# A minibinder for the DNA-directed primase/polymerase protein of Rozella allomycis

Target sequence: MSNSKRPLVKPSAIELFQLKKLRADITWQGSLKTCLKSALDILDDALIIGREVNSSGARKFGATNLETFYNYYSSLSAENKTCYEIIRKGCPVKFYLDIDCVYDSVNDTFKELVTPDKVVSSLNWYLTEILKSMGIITAERIVDNVIVLDACSPEKFSLHLIYPDIVFPSIEHCMALVRWLINLLYEVEYPIYENDGLTGQGVHNILSKTGRMPLLIPYRDVEDLHFLFDVAVYNANQNFMEI

Starting binder: MKRFPVRFRNSRDLEKMLEYAERRRITDSNRFMRKILDLLIEFLKELLELDKENEEWIYVYDGGGRWRRIRR

Backbone model:
Amino acid sequence: MSNSKRPLVKPSAIELFQLKKLRADITWQGSLKTCLKSALDILDDALIIGREVNSSGARKFGATNLETFYNYYSSLSAENKTCYEIIRKGCPVKFYLDIDCVYDSVNDTFKELVTPDKVVSSLNWYLTEILKSMGIITAERIVDNVIVLDACSPEKFSLHLIYPDIVFPSIEHCMALVRWLINLLYEVEYPIYENDGLTGQGVHNILSKTGRMPLLIPYRDVEDLHFLFDVAVYNANQNFMEI
Amino acid sequence: MKRFPVRFRNSRDLEKMLEYAERRRITDSNRFMRKILDLLIEFLKELLELDKENEEWIYVYDGGGRWRRIRR
């Protein structure tokens, strides 16, 4: 039995023009070296982006700011969101989180209830409590400035989050905060599941008891919890993070 | 918009944050908050260690739903 191929959806002329304009707002270089030299001159908060230009692996590099990149990235279809951020060793790193969850791997209640806003609201609550416990009185303002890069598709829930107002000296510090956050999730959310089982009812119970979307989600096929964070992105030997 | 970021740039800032969390830990009578502060204190100590050395550790999933680090 042969499956019919789906036709490739081509952007309209208006969509193509808008994409070309947004892409042109970033100065793209053929080499990373040239791109990094341009960033030294202009930006304390420079965002260094790599993108693939075609299937052959040719790449362009751009130094930009978060607002300009957000507008460009948001204009891309999910299949074309192939950008990555270059994170240089020895430079300060804005705290970032990679959220990735294939819907078929977890309990169906997650897909029924989840939205980006609910997940970000939950994360911001946890981060606010962390920062307040460190004596940082401006915590809500700090986390409210999060940048949400939405890569969701029908098959998966996928976000890349950048907190520009939480800055660490290295990727390893970012990884440490993520590990601590996972431990905190297990102190807050796990006991609710333990009482009622690792089921979709537990997702509803956490939402009703806390008003927040759970960040530990029951797997579909095993008796365990999936944490939404992708920890593999914090490889200390890499100079980049896929967005 | 004007922003005032928190920066974890050096050991002195981390030590002040650790000192604040430790004082909170001593004085807070709420059992749940004490557990959260214990976790936060371990986090800040990890950040201070990251500033001091490149000691190799592995991270293992604790069957109780936590990631923990142990020395290789």

All structures and effects described here come from computation, and none has been measured in an experiment.

## From helix 2 into strand 1

The first mutant combines E42Q in the binder's helix 2, N54G in the following loop and I58L in strand 1. The starting design has no reliable placement on the target, so the old residues have no contacts to describe. With these edits applied, predicted binding is greatly enhanced, and the mutant becomes the template. The binder now settles into a pose, yet none of the new residues touches the target consistently. The benefit may come through the binder's own conformation, and no single edit can be credited.

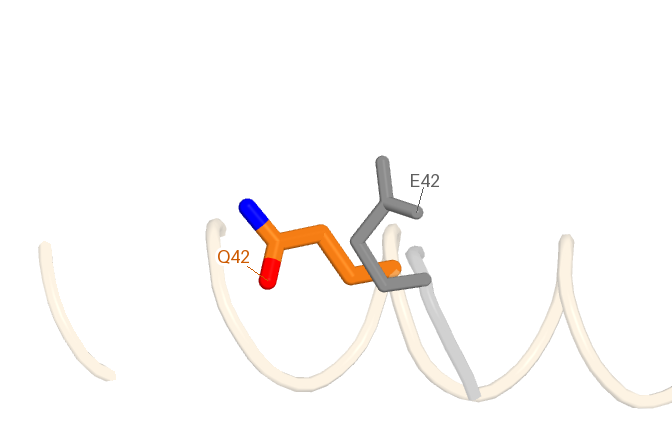
The E42Q site, with no target residue near enough to draw; close-ups show the old side chain in gray, the new one in orange and target residues in blue. These views use one predicted model apiece and draw its polar contacts as dashes; the text follows the consensus of the predictions, so the two can differ.

## The N-terminal loop, the strands and their neighbors

The next mutant carries R7E, F8Y and Y59H. In the binder's N-terminal loop, Arg7 rests on target Val167, while Phe8 lies against target Met134 and Phe168 and makes a backbone hydrogen bond with Val167. Tyr59, in strand 1, leans on target Arg179. If you make these edits, predicted binding drops sharply. No dependable pose remains. A hydroxyl may suit the nonpolar surroundings of Phe8 poorly, but the charge reversal or the smaller ring at 59 could also be responsible.

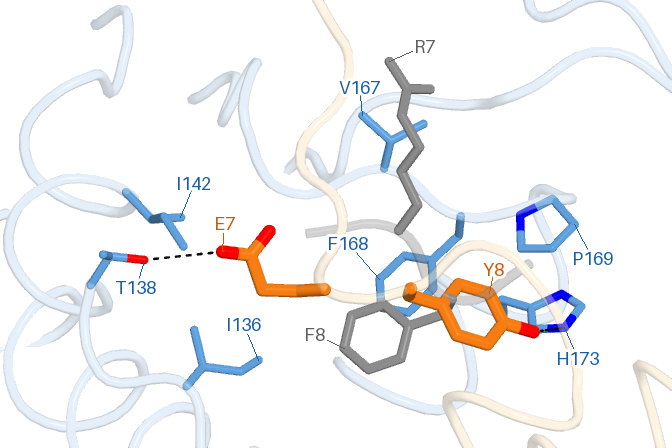
F8Y and R7E, with target residues including Ile136, Val167, Phe168 and Pro169.

R68A trims an arginine in the binder's strand 2 that has no lasting contact with the target. The variant behaves in the model as a severely compromised binder and cannot be placed with confidence. The contacts do not explain this, though alanine is a poor strand former and might weaken the small sheet.

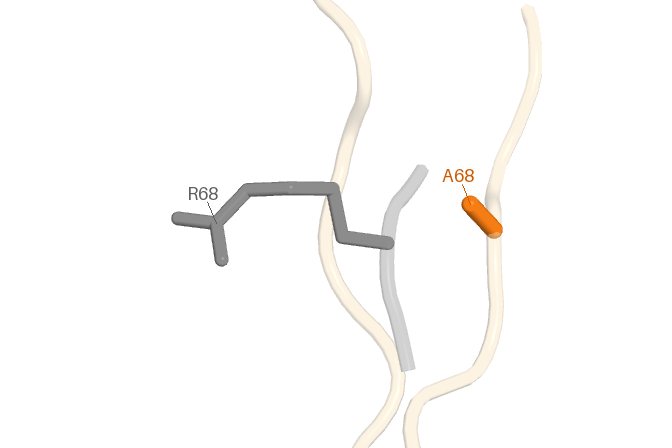
The R68A site, with no target residue near enough to draw.

Y59P replaces the binder tyrosine that lies against target Arg179. With this edit applied, binding is presumably much reduced. The pose becomes uncertain. Proline removes both the aromatic ring and a backbone NH, so it may cost the contact and distort strand 1 as well.

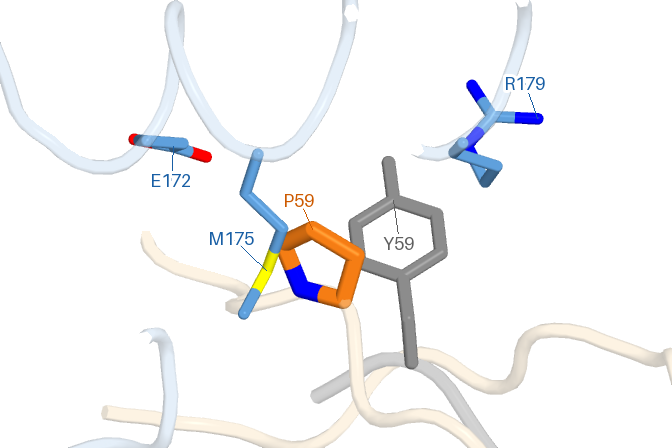
Y59P, with target Glu172, Met175 and Arg179.

E56L changes a glutamate in the loop before strand 1, which does not regularly reach the target. Make this edit and computed binding falls steeply, again leaving no reliable pose. No lost contact accounts for it, although the loop may prefer a polar residue here.

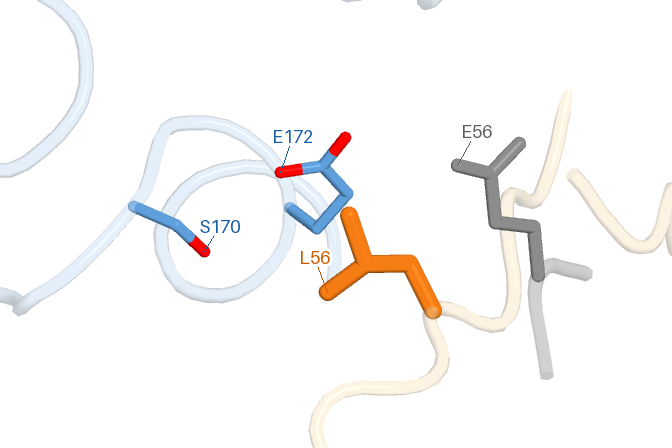
E56L, with target Ser170 and Glu172.

## Helix 2 together with the N-terminal loop

R7V, L40I and L47S come as a set. Binder Arg7 touches target Val167. In helix 2, Leu40 sits against target Ser133, Met134 and Trp180, and Leu47 against His173. This variant is predicted to be a weaker binder than the template.

Val7 still meets Val167. Ile40 keeps Ser133 and Met134 but trades Trp180 for Ile130, and Ser47 only grazes His173. Binder Leu37 gains a contact with target Ser133, while binder Arg24 loses its hydrogen bond to that serine. Thinner packing along the helix is a plausible cause, though the edits cannot be separated.

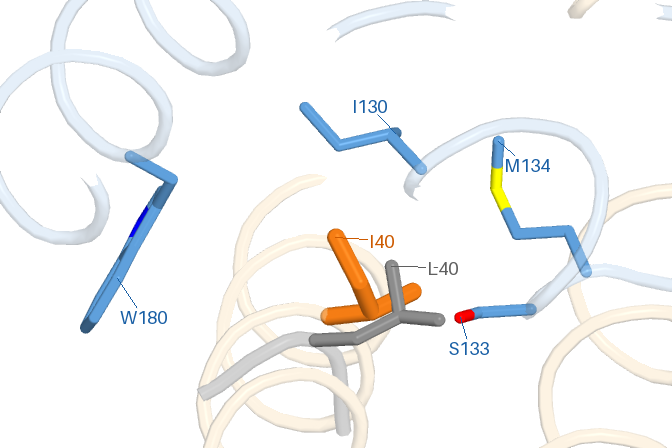
L40I, with target Ile130, Ser133, Met134 and Trp180.

Another mutant combines R3Y, M33I and L47I. Binder Arg3 forms salt bridges with target Asp45 and Asp165, Met33 brushes target Ser133, and Leu47 rests on target His173. With these edits applied, modelled binding is greatly reduced and no convincing pose is found. Tyrosine cannot replace the positive charge facing the aspartates, and β-branched isoleucines may fit the helix less well. Either or both could contribute.

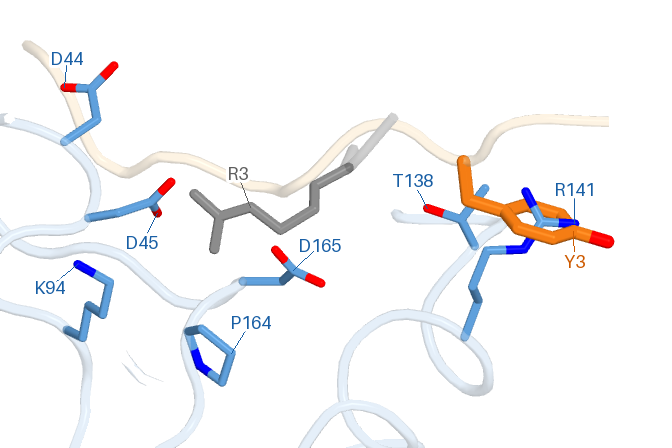
R3Y, with the variant laid onto the template's pose, near target residues including Asp44, Asp45 and Asp165.

Next come P5V, V6P and L39A. Binder Pro5 lies on target Asp165. Val6 nestles against target Ile136, Ile142 and Ile166, and its backbone hydrogen-bonds to Asp165 and Val167, much like a short added strand. Leu39 touches target Trp180, Asn183, Leu184 and Glu187, with a backbone hydrogen bond to Trp180. If you make all three edits, predicted binding goes far down, and the binder has no trustworthy placement. I suspect V6P most, since proline lacks the NH needed for strand pairing, but this mutant does not isolate it.

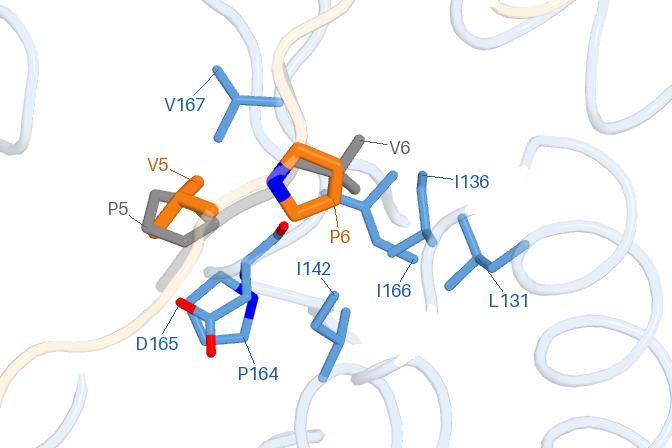
V6P and P5V, with target residues including Ile136, Ile142, Asp165, Ile166 and Val167.

## The end of helix 2 and the patch at target His173

D51N alters a binder aspartate near the end of helix 2 that hydrogen-bonds to target His173. The variant behaves as an improved binder in the prediction and becomes the template. Asn51 keeps the hydrogen bond. The likely benefit is the loss of a negative charge in the vicinity of target Glu172, with little change in side-chain size.

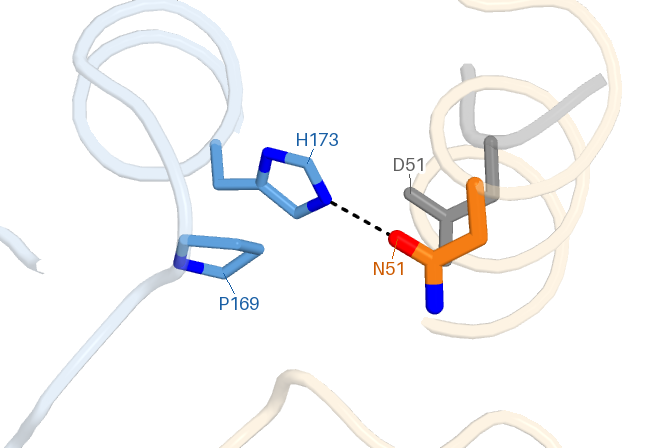
D51N, with target Pro169 and His173.

L50V shortens the neighboring binder leucine, which covers target Glu172 and His173. With this edit applied, binding is presumably much weaker. The model no longer finds a firm pose. Valine has less reach than leucine and is less comfortable in a helix, so it probably cannot fill the same space.

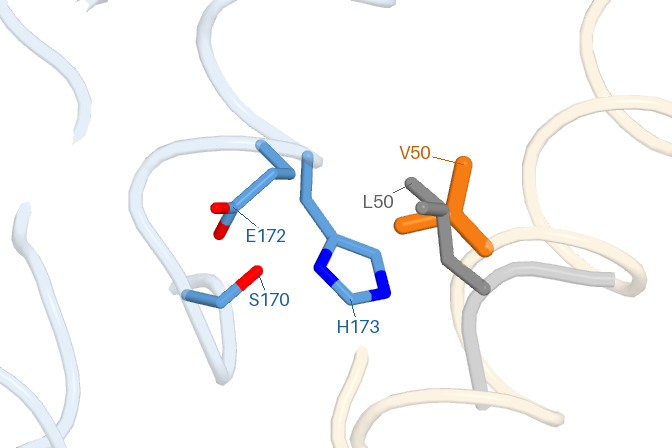
L50V, with target Ser170, Glu172 and His173.

## The N-terminal loop at target Asp165

P5E replaces the binder proline that rests on target Asp165. If you make this edit, expected binding falls a long way. Glu5 still touches Asp165, but now brings like charges together. Binder Phe4 picks up contacts with target Thr138 and Arg141, and Arg7 with Val167, without making up the loss. Repulsion is the likely cost, perhaps along with the stiffness that proline gave the loop.

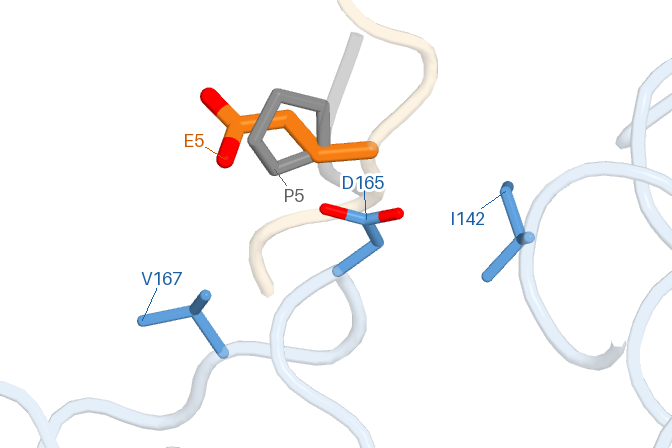
P5E, with target Ile142, Asp165 and Val167.

## Helix 2 and strand 1 along the target's 172–188 helix

N51S shortens the binder asparagine that hydrogen-bonds to target His173. In the model, this variant is a far poorer binder than the template. Ser51 scarcely reaches the histidine and the hydrogen bond is gone. Binder Leu39 also loses target Asn183, while Arg7 gains Val167. Taken with D51N, this suggests that neutrality alone is insufficient: the side chain must also be long enough to bond to His173.

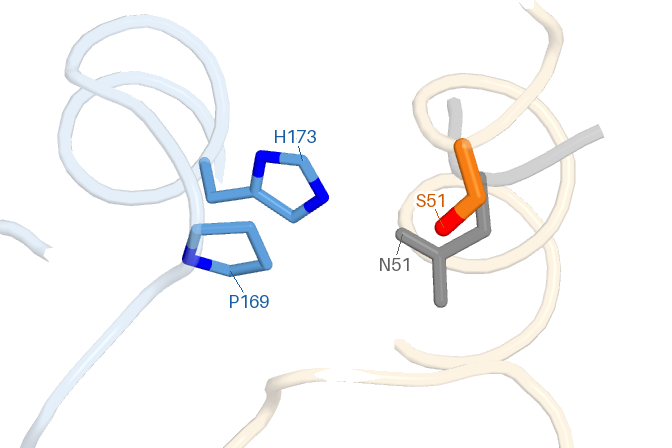
N51S, with target Pro169 and His173.

Y59A removes the binder ring that lies against target Arg179. With it applied, computed binding is greatly reduced. The pose shifts, leaving Ala59 in faint contact with target Lys89. Binder Tyr61 loses its hydrogen bond to target Tyr186 and its contact with Phe227, and binder Trp67 leaves Arg179. Helix 2 gains contacts, through Leu40 and Phe43 with target Ile130 and through Glu46 with Ala176, but these do not compensate. Tyr59 seems to hold the sheet against the target, consistent with the losses in the mutants carrying proline or histidine here.

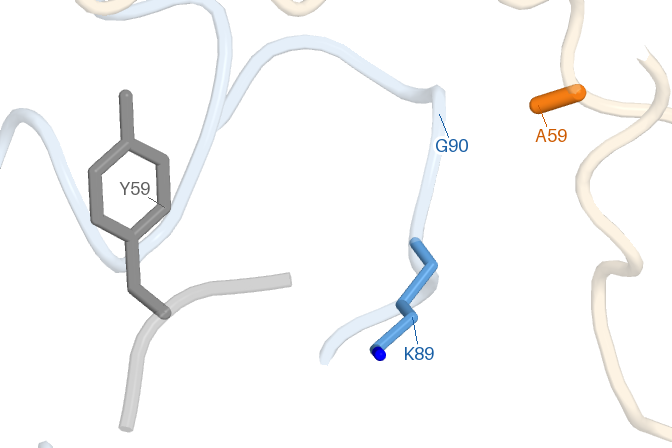
Y59A, with the old binder laid onto the new pose, near target Lys89 and Gly90.

L39A now appears alone, trimming the binder leucine that touches target Trp180, Asn183 and Leu184. Make this edit and predicted binding goes up, so the mutant becomes the template.

Ala39 touches only Leu184. Binder Lys35 now lies against target Glu187 and hydrogen-bonds to its backbone, and Ile36 meets target Trp125, while binder Phe43 and Leu44 lose target Met134. The smaller residue, which also favors helices, probably lets this end of helix 2 settle more snugly. The earlier loss with P5V, V6P and L39A therefore more likely came from the loop edits, although that template still had Asp51.

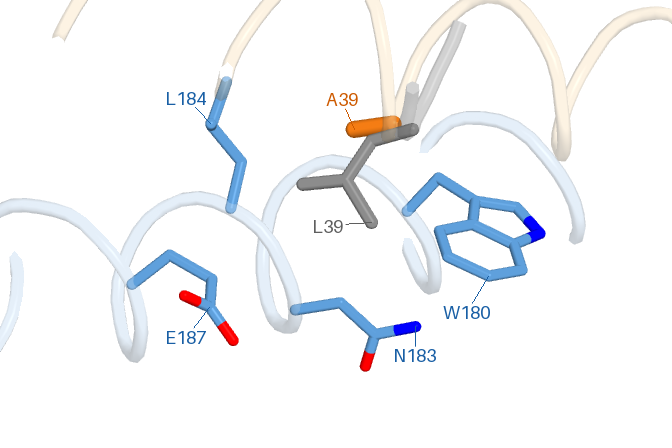
L39A, with target Trp180, Asn183, Leu184 and Glu187.

## Around target Glu172

F4Q, L50D and L58I are made together. Binder Phe4 skims target Arg141 and Ile142, Leu50 covers target Glu172 and His173, and Leu58 touches target Asn235. The variant behaves as a heavily compromised binder in the prediction.

Gln4 just brushes Ile142, and neither Asp50 nor Ile58 holds a contact. Binder Arg9 loses target Pro169 and Leu47 loses Phe168, although Leu44 regains Met134. L50D is a natural suspect, since it puts a short acid near Glu172 at a position where valine also fared poorly, but the other edits may share the blame.

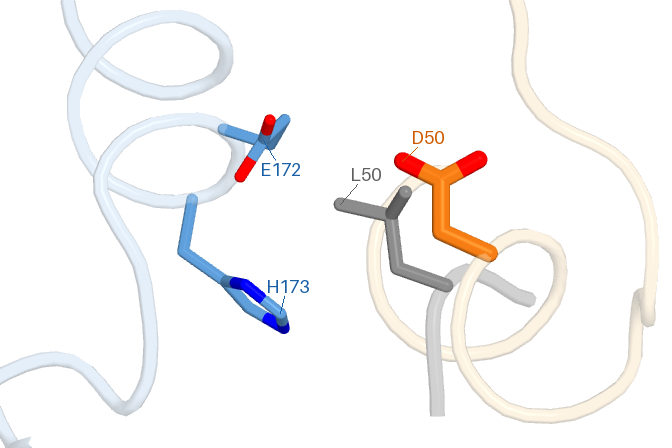
L50D, with target Glu172 and His173.

E55A changes a glutamate in the loop after the binder's helix 2, which presses against target Glu172 with the two negative charges close together. With this edit applied, binding is presumably enhanced, and the edit is kept. Ala55 still touches Glu172, so the gain probably comes from relieving repulsion while preserving the packing.

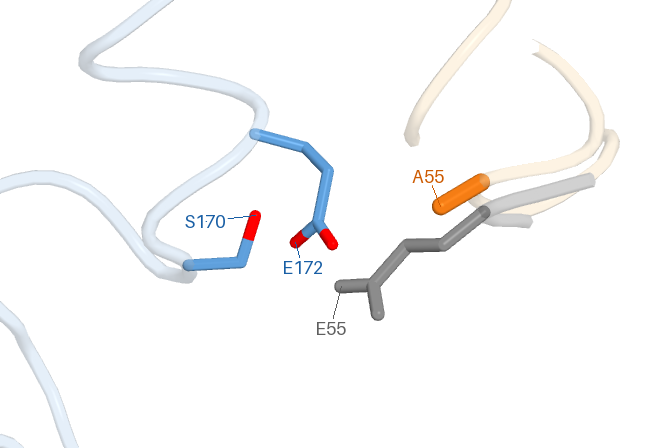
E55A, with target Ser170 and Glu172.

## The assembled interface

The best design overall carries L39A, E42Q, D51N, N54G, E55A and I58L. It has a confidently modelled interface and is predicted to bind far better than the starting design.

Final binder: MKRFPVRFRNSRDLEKMLEYAERRRITDSNRFMRKILDALIQFLKELLELNKEGAEWLYVYDGGGRWRRIRR

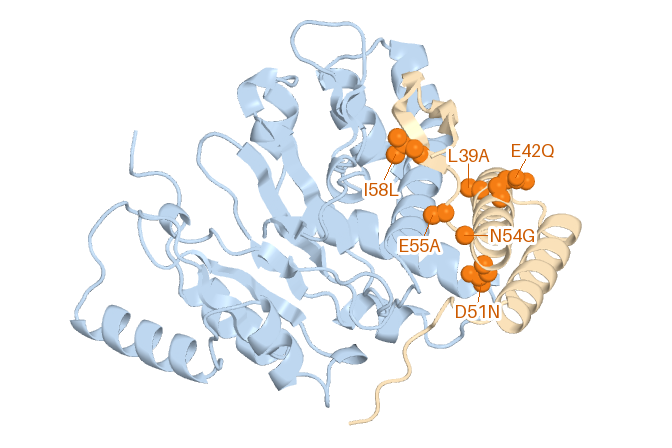
The whole final complex, with the target in pale blue, the binder in pale orange and the side chains that differ from the start as orange spheres.

## What this target wants

The predictions favor a binder that grips with a loop, a helix and a small sheet. In the N-terminal loop, binder Val6 and Phe8 pair their backbones with target residues 165–167 and set nonpolar side chains against target Ile136, Ile142, Ile166, Met134 and Phe168. Arg3 supplies a positive charge for target Asp165, with Pro5 packed alongside. These assignments rest mostly on the modelled contacts, since only position 5 was changed alone.

Along helix 2, binder Phe32, Ile36, Leu40, Phe43 and Leu47 form a hydrophobic face running from target Trp125 past Met134 and Trp180 to Phe168. The favored choices are a small residue at 39, leucine at 50, asparagine at 51 to bond with target His173, and a small neutral residue at 55. Binder Glu46 and Arg72 pair with target Arg179 and Glu172, respectively. In the sheet, Tyr59 appears essential against target Arg179, with Tyr61 and Trp67 extending the aromatic contact.

The predictions argue against acids facing target Asp165 or Glu172, shorter side chains at binder positions 50, 51 and 59, and proline where the backbone must pair. They also favor keeping binder Glu56 and Arg68, where edits proved costly even though neither residue held a steady contact with the target.